# Design review: a minibinder against GTPase Era

The target is GTPase Era from a Flavobacteriales bacterium.

Target sequence: MEHKAGYVNIFGKPNAGKSTLLNALIGEKLSTTNQKAQTTRHRILGIYNDALHQIIFSDSPGIIEPKYKLQERMMHQVTEQLEDADVYLLVIDATNKQSVNPEDSSQYQAIIGKICQSDIPLVIALNKIDSLSQEKVYETGEKLRSLYPKAHILGISALHHFQIDELRQLIQSLLPIHPPYYDKDDVSDRDLRFFCAEIIREKIMGNYDEEVPYSSHVVINSFKEEEKLIRIHAEIYVERESQKAIIIGKMGKALKKTATESRIALEEFLKAKVFLELFVKVKKDWRSNENLLNNMGYC

Starting minibinder: QVGFDPDDFYIAVGPYTEEEFKEHLEEQKKSLMAFALKLLGAKPKKVTMEYVKKNYPELYKELQETFKEWEEEYKEYLKENQ

Co-folded model of the target and the binder:
């Protein structure tokens, strides 16, 4: 798995629920940084981090109708920011008829039309669906699909945290492969164990042939940070003794190579010295064991 | 070392003190002997190099060479981290 990161420009009329949605999307994984205004192209509203993703939410001055030359200059700035995004996120109040009506503003619709003609994905968060029947939500969604046929549309309630995880996952699926732009201040222990296991699994994929890479699974059993050292106890699960023998190799040489390469890669990832214990265990039918899968960090 | 399961073969790599290395090296030697004897179908009451030397002299030589290589790798590690 490779890390994804990108800029998500969030738009919406006042009172569409943009601030409530931002708080819901960022949640407890918010990285408060002293570097919020990192570029002249972006005003950063917040950053969401997890093990494989970094979402940088940015804003524009808002979508307004220019009535004078000064207001036209503001619209130029919004247009330029639209070209610097990896994903556009438009927040619409589903309960407000004017929010979904194409007659609202010719320039508002022109901006939306420009977004839809770009190669950059558009996500429409149809907010406040908790106040509508399923029939009305469906009707509104179909109207938006006819107006914006390339958009990804999802009904949500930011206030009640309904489908917020689904929205975040949709946005994440649209982000490019990219290392983090900003340091991650808050990476959970589960996320670290997942990355460490995947690093070891990559070495197994590179060092073994045939069925062995696909029939094995890596679990981090313990992860202990000491002052000068990180100690990792990892276990490779296979289904049969013959697979275990292949993983270990003659005189343990194959496993020794894999363990050595894994330690080096783990040190690169963790930016620390690493002591690695790498075990090989037979767990019959590990892929079908619900309790074992839960302990391995799969949901 | 309590309750070491001979089916739990492992390799330990990385920085450790000389005392930690000696402890892990002895555990790794024992786990390799147990695994190799299991592949040959042997079922000794105690997994020892004496048993291997008596009953499997070719394996005995291979184990000695492997253990020597492991000790040399640790000595190189100590030089680079002094």
């Amino acid at each position: 798995m490779e890390h994804k990161a990108g800029y998500v420009n969030i738009f919406g009329k006042p009172n569409a629920g943009k601030s409530t949605l931002l708080n819901a999307l960022i949640g407890e994984k918010l990285s408060t940084t002293n570097q919020k205004a990192q570029t002249t192209r972006h005003r950063i509203l917040g950053i969401y981090n997890d093990a494989l993703h970094q979402i940088i939410f940015s804003d524009s001055p808002g979508i307004i109708e220019p009535k004078y030359k000064l207001q036209e200059r503001m619209m130029h700035q919004v247009t330029e920011q639209l070209e610097d995004a990896d994903v556009y996120l438009l927040v619409i109040d589903a309960t407000n008829k004017q929010s979904v009506n194409p007659e609202d503003s010719s320039q508002y619709q022109a901006i939306i039309g420009k977004i839809c003609q770009s190669d950059i994905p558009l996500v429409i968060a149809l907010n406040k669906i908790d106040s509508l029947s399923q029939e009305k939500v469906y009707e509104t969604g179909e109207k938006l699909r006819s107006l914006y046929p390339k958009a990804h549309i999802l009904g949500i309630s930011a206030l009640h945290h309904f489908q917020i995880d689904e929205l975040r996952q949709l946005i994440q699926s649209l982000l490019p492969i990219h290392p983090p732009y900003y340091d991650k201040d808050d990476v959970s222990d589960r996320d670290l164990r997942f990355f460490c296991a995947e690093i070891i699994r990559e070495k197994i994929m590179g060092n073994y042939d045939e069925e062995v890479p696909y029939s094995s699974h890596v679990v981090i059993n313990s992860f202990k940070e000491e002052e000068k050292l990180i100690r990792i106890h990892a276990e490779i699960y296979v289904e049969r003794e013959s697979q275990k023998a292949i993983i270990i190799g003659k005189m343990g040489k194959a496993l020794k190579k894999t363990a050595t390469e894994s330690r080096i890669a783990l040190e690169e990832f963790l930016k620390a010295k690493v002591f690695l214990e790498l075990f090989v265990k037979v767990k019959k039918d590990w892929r079908s064991n619900e309790n074992l899968l839960n302990n391995m960090g799969y949901c | 070392q309590v309750g070491f399961d001979p089916d739990d073969f492992y390799i330990a790599v990385g920085p450790y003190t000389e005392e930690e290395f000696k402890e892990h090296l002895e555990e790794q030697k024992k786990s390799l002997m147990a695994f190799a004897l299991k592949l040959l179908g042997a079922k000794p009451k105690k997994v020892t190099m004496e048993y291997v030397k008596k009953n499997y002299p070719e394996l005995y030589k291979e184990l000695q060479e492997t253990f020597k290589e492991w000790e040399e790798e640790y000595k190189e590690y100590l030089k680079e981290n002094q």

All structures and binding effects described here were computed, and none was measured.

## Trial 1: K38H, E62F, E69D

Grafting K38H, E62F and E69D onto the starting design, the first template, greatly loosened its predicted grip. Binder K38 in helix 1 had formed a salt bridge with target E241. In helix 3, E62 had paired with target K250 and rested against M251, while E69 only grazed target K253. The variant could not be placed reliably on the target. Losing two charge pairs was a plausible cause, though no swap could be blamed individually.

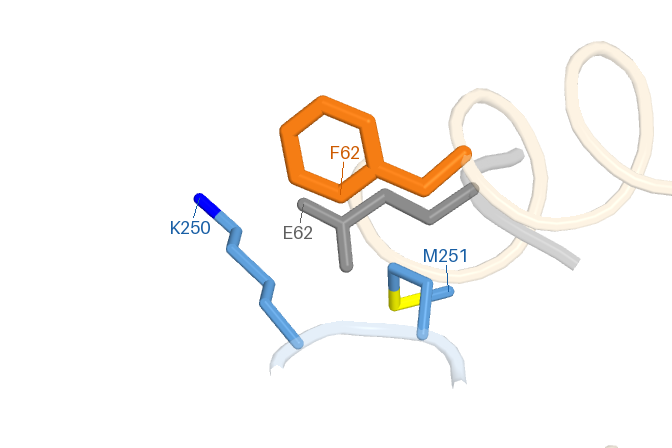
E62F near target K250 and M251, with the old side chain gray, the new one orange and target residues blue. The close-ups each come from a single predicted structure, whose polar contacts are dashed; the discussion ignores those that don't recur across predictions.

## Trial 2: E62L

The E62L form of the binder was predicted to grip less tightly and was dropped. Leucine kept the contact with target M251, and binder L63 joined in, but the salt bridge to target K250 disappeared. The extra hydrophobic packing apparently did not compensate for the lost charge.

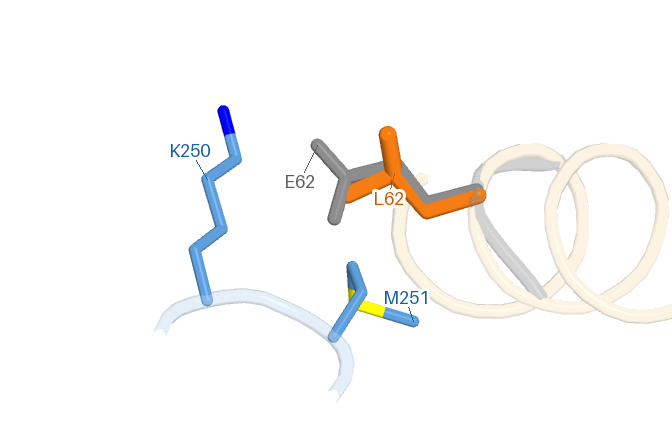
E62L beside target K250 and M251.

## Trial 3: F9Y

It seemed that F9Y left predicted affinity higher, and this design became the template. On the binder's strand, tyrosine kept phenylalanine's packing against target I248 and L255 and its backbone hydrogen bond to V280, but no longer met G252.

Binder Y10 gained a hydrogen bond and packing with target E277, and binder I11 reached target L278. Binder F35 and T66 lost touch with target K244 and M251, respectively. The new hydroxyl had no evident partner, so the benefit may have come from better seating of the strand.

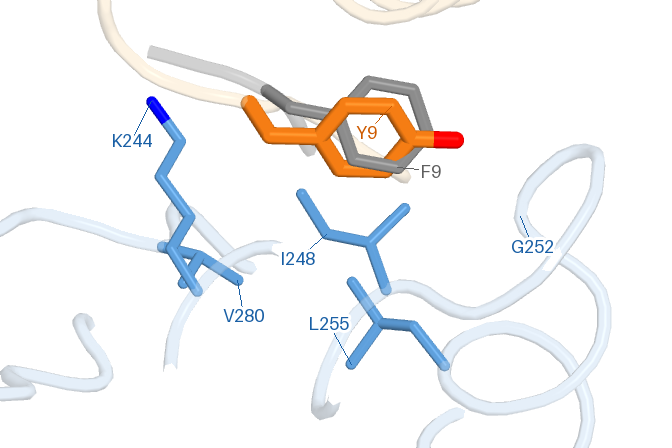
F9Y among target K244, I248, G252, L255 and V280.

## Trial 4: E62K, E69I, Y77F

With E62K, E69I and Y77F, the modelled binder bound less readily, and the template stood. All three lay in helix 3. K62 still touched target M251 but put a positive charge where glutamate had paired with target K250. I69 lost a marginal contact with target K253, and neither aromatic at binder position 77 held a lasting contact. The charge reversal was the likeliest cause, in keeping with E62L.

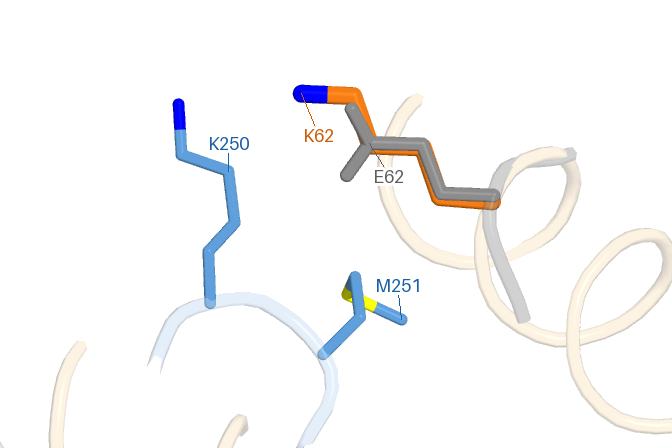
E62K beside target K250 and M251.

## Trial 5: A12G, P15A, A36Q

Relative to the template, A12G, P15A and A36Q raised predicted affinity, and all three were carried forward. Binder Q36 in helix 1 reached target M251, where alanine had made no stable contact. On the strand, G12 merely brushed target F275, L276 and E277, giving up alanine's packing on F275 and E277. Binder loop position 15 remained peripheral, and binder V13 lost target K256. The longer side chain at 36 might have outweighed these losses, but it was not tested alone.

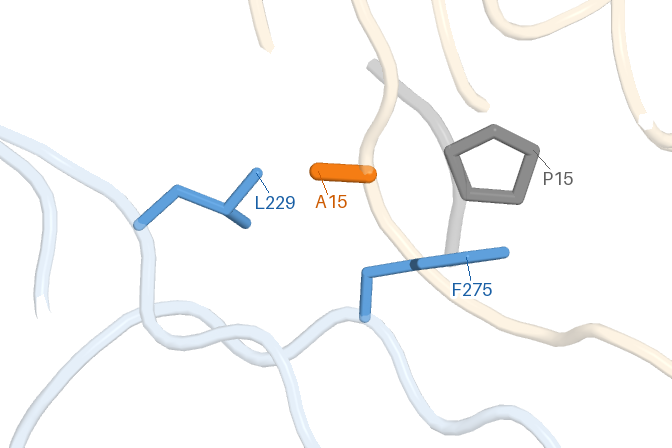
P15A near target L229 and F275.

## Trial 6: D8E, Y16M, M49E

The calculations indicated that D8E, Y16M and M49E disfavored complex formation, so they were set aside. Binder strand residue E8 preserved the packing and salt bridge with target K281, and loop residue M16 lay against target F275 as tyrosine had. Position 49 in helix 2 had no persistent contact either way. Binder V13 regained target K256, while binder F4 lost target F279. These small shifts did not clearly explain the decline.

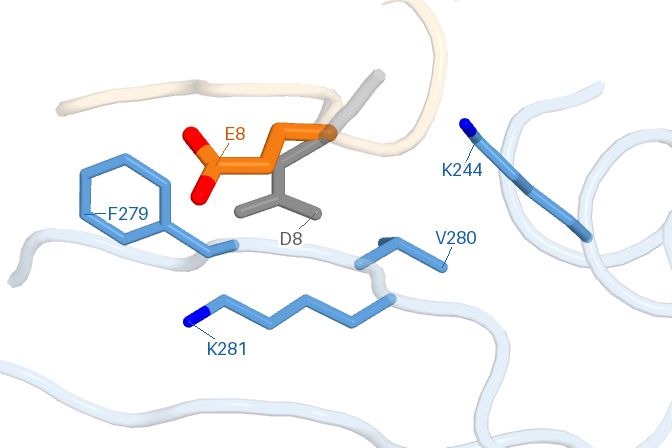
D8E with target K244, F279, V280 and K281.

## Trial 7: F35L

Grafting F35L onto the template loosened its predicted grip, and phenylalanine stayed. From helix 1, the binder's ring had covered both A245 and I248 on a target helix, whereas leucine reached only I248. Hydrophobicity alone seemed insufficient without the ring's breadth.

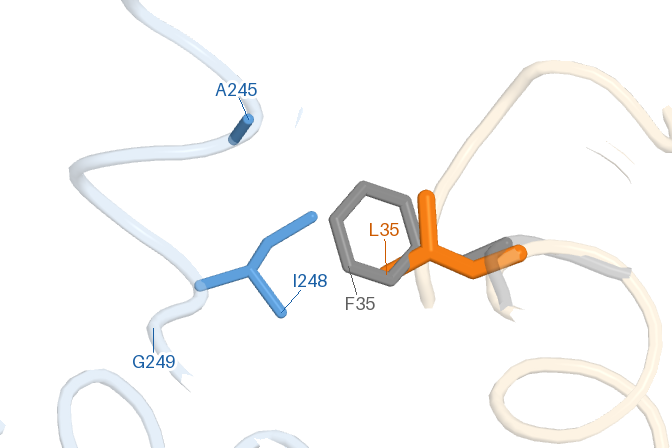
F35L facing target A245, I248 and G249.

## Trial 8: E62D

The E62D form was computed to grip about as tightly as the template, which was retained. Both acids lay against target M251, and by this stage neither showed a salt bridge to target K250. Since leucine and the lysine-containing variant had fared worse, negative charge near this lysine-rich stretch of the target may have mattered more than side-chain length.

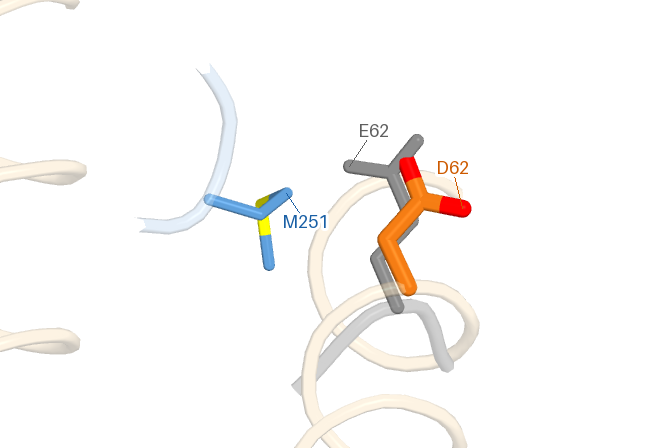
E62D next to target M251.

## Trial 9: D8M, Y10F, G14A

Together, D8M, Y10F and G14A appeared to leave predicted affinity far lower, and none was kept. Binder M8 packed against target F279 and K281 but could not form the salt bridge. F10 kept target F279 while losing both the hydrogen bond and the packing with E277. Binder loop position 14 stayed marginal, and binder F4 and V13 lost packing with target F279 and L276, respectively. Removing two polar links to the target's strand probably cost more than the added nonpolar surface returned.

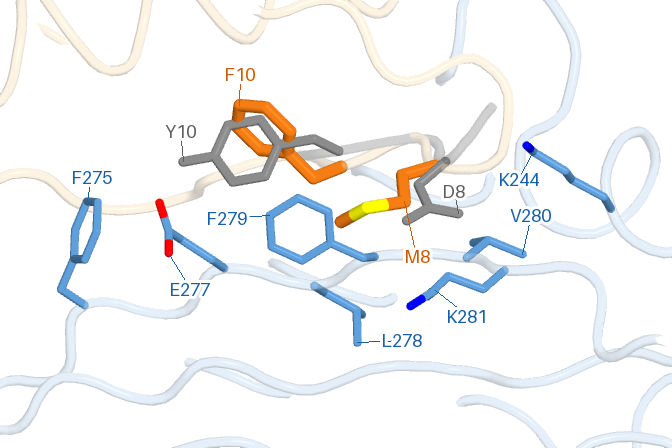
D8M and Y10F along target F275 and E277 through K281, with K244 also drawn.

## Trial 10: Y10H, Q36L, E73M

Given Y10H, Q36L and E73M, the binder was predicted to bind much less readily, leaving the template in place. Binder Y10 had engaged target E277 and F279, Q36 had touched target M251, and E73 in helix 3 had paired with target K256. No dependable bound structure emerged. Methionine could not sustain that salt bridge, and the shorter histidine may not have reached E277, but their effects could not be separated.

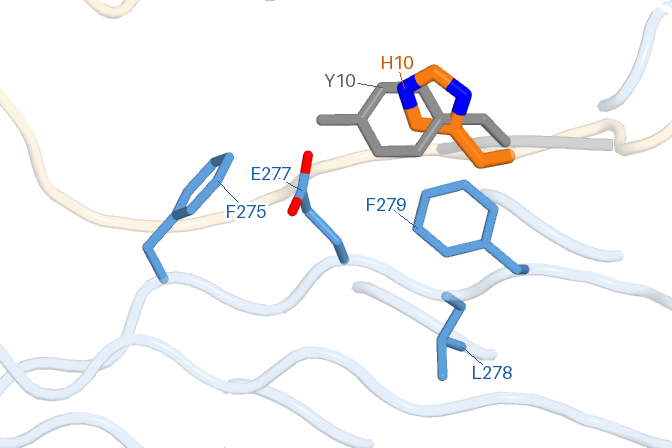
Y10H opposite target F275, E277, L278 and F279.

## Trial 11: Y9L, V13K, L39A

Y9L, V13K and L39A sharply lowered predicted affinity relative to the template and were discarded. Binder Y9 and V13 had anchored the strand through backbone hydrogen bonds to target V280 and L276, with V13 also nestled against target A259, R263 and L276. Binder L39 in helix 1 had only skimmed target A245. The variant's placement was too uncertain to read contacts. A lysine in that largely nonpolar site, beside an arginine, was one likely liability.

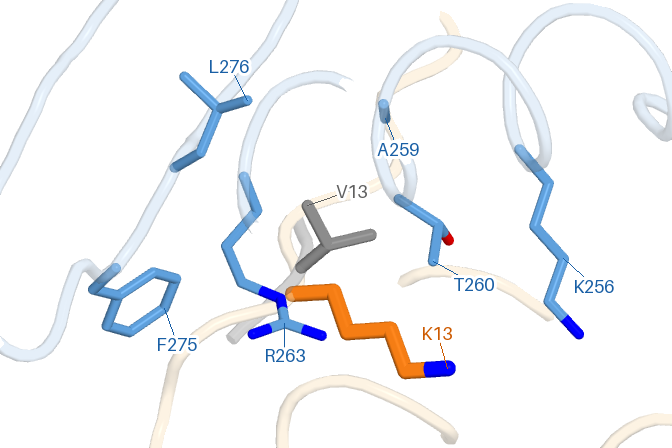
V13K among target K256, A259, T260, R263, F275 and L276.

## Trial 12: D8E, Y16P, H24S

The calculations indicated that D8E, Y16P and H24S favored complex formation, making this the new template. Binder E8 again preserved the interactions with target K281. P16 kept target F275 and added L229, while S24 in helix 1 gave up histidine's hydrogen bond to target E277 and most of its contact with F275.

Binder A15 settled against target F275, and binder Y77 against target R263. Less favorably, binder F4 lost target F279, and binder D7 approached the like-charged target E241. Proline may have steadied the loop, though no swap was isolated, and D8E had also appeared in a losing trial.

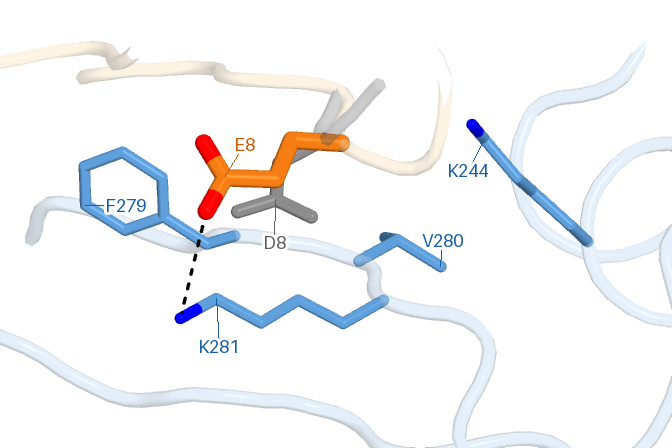
D8E with target K244, F279, V280 and K281.

## Trial 13: F35Y

Grafting F35Y onto the template severely loosened its predicted grip, so it was rejected. Like leucine, tyrosine kept target I248 but lost A245. Binder V13 gained target T260, but binder Y10 lost its hydrogen bond to target E277, and binder I11 lost packing with target A259 and L278. The hydroxyl seemingly fitted poorly against the target helix and disturbed the strand too.

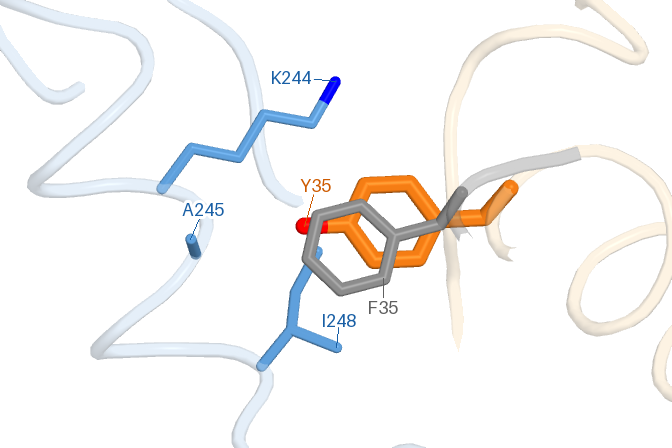
F35Y facing target K244, A245 and I248.

## Trial 14: Y9L, A15M, F35Q

The Y9L, A15M and F35Q form was predicted to grip far less tightly and was not adopted. Binder L9 still met target I248 and L255 but lost the backbone hydrogen bond to V280. M15 touched target F275 as alanine had, and Q35 held target I248 without A245. Binder K38 lost its salt bridge to target E241, and binder I11 its packing on target L278.

Binder V13 regained target K256 and binder D7 moved away from target E241, evidently to little avail. Removing both aromatic rings around target I248 probably undermined the interface.

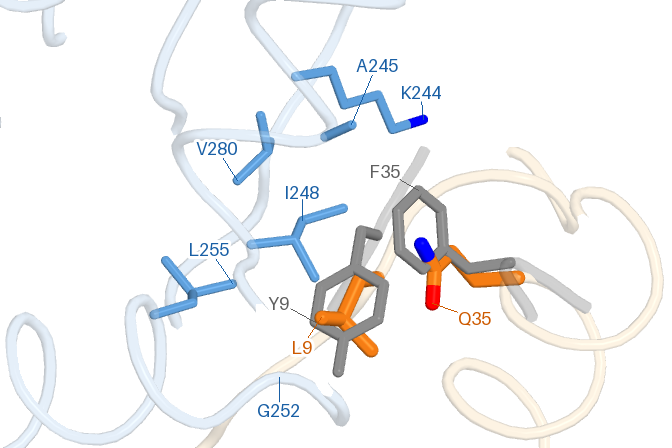
Y9L and F35Q around target K244, A245, I248, G252, L255 and V280.

## The final design

The best design came from trial 12 and carried D8E, F9Y, A12G, P15A, Y16P, H24S and A36Q. It was predicted to bind far better than the start, with a confidently modelled interface.

Final sequence: QVGFDPDEYYIGVGAPTEEEFKESLEEQKKSLMAFQLKLLGAKPKKVTMEYVKKNYPELYKELQETFKEWEEEYKEYLKENQ

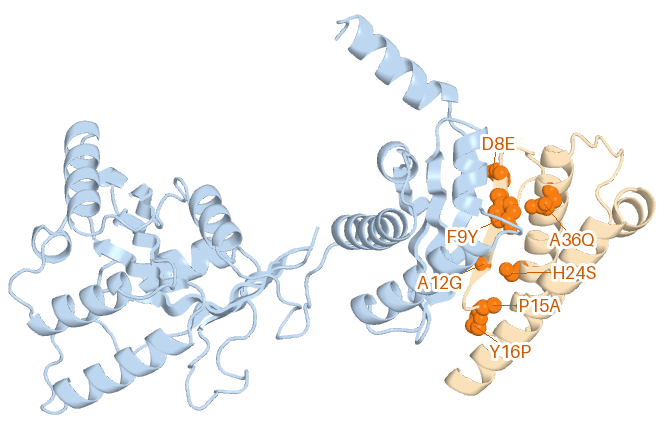
The final complex, with the target pale blue, the binder pale orange and side chains that differ from the start as orange spheres.

## What this target wants

The predictions favored a binder strand paired through the backbones of positions 9, 11 and 13 with target V280, L278 and L276. Tyrosine was preferred at 9, while nonpolar I11 and V13 lay against the target helix bearing L255 and A259. Binder position 35 needed phenylalanine to span target A245 and I248, and leucine and tyrosine both fell short.

Around this core, the models favored an acid of either length at binder position 62, amid the residues covering target M251. The best design also retained an acid at 8 for target K281 and Y10 for target E277, along with salt bridges from binder E20, K38 and E73 to target R231, E241 and K256. None of these was tested alone, nor were binder A15 and P16 beside target F275.

The predictions argued against trading charge pairs for hydrophobic side chains or altering F35. On the weaker evidence of combined swaps, they also disfavored leucine at binder position 9, replacing Y10, and lysine at 13 or 62.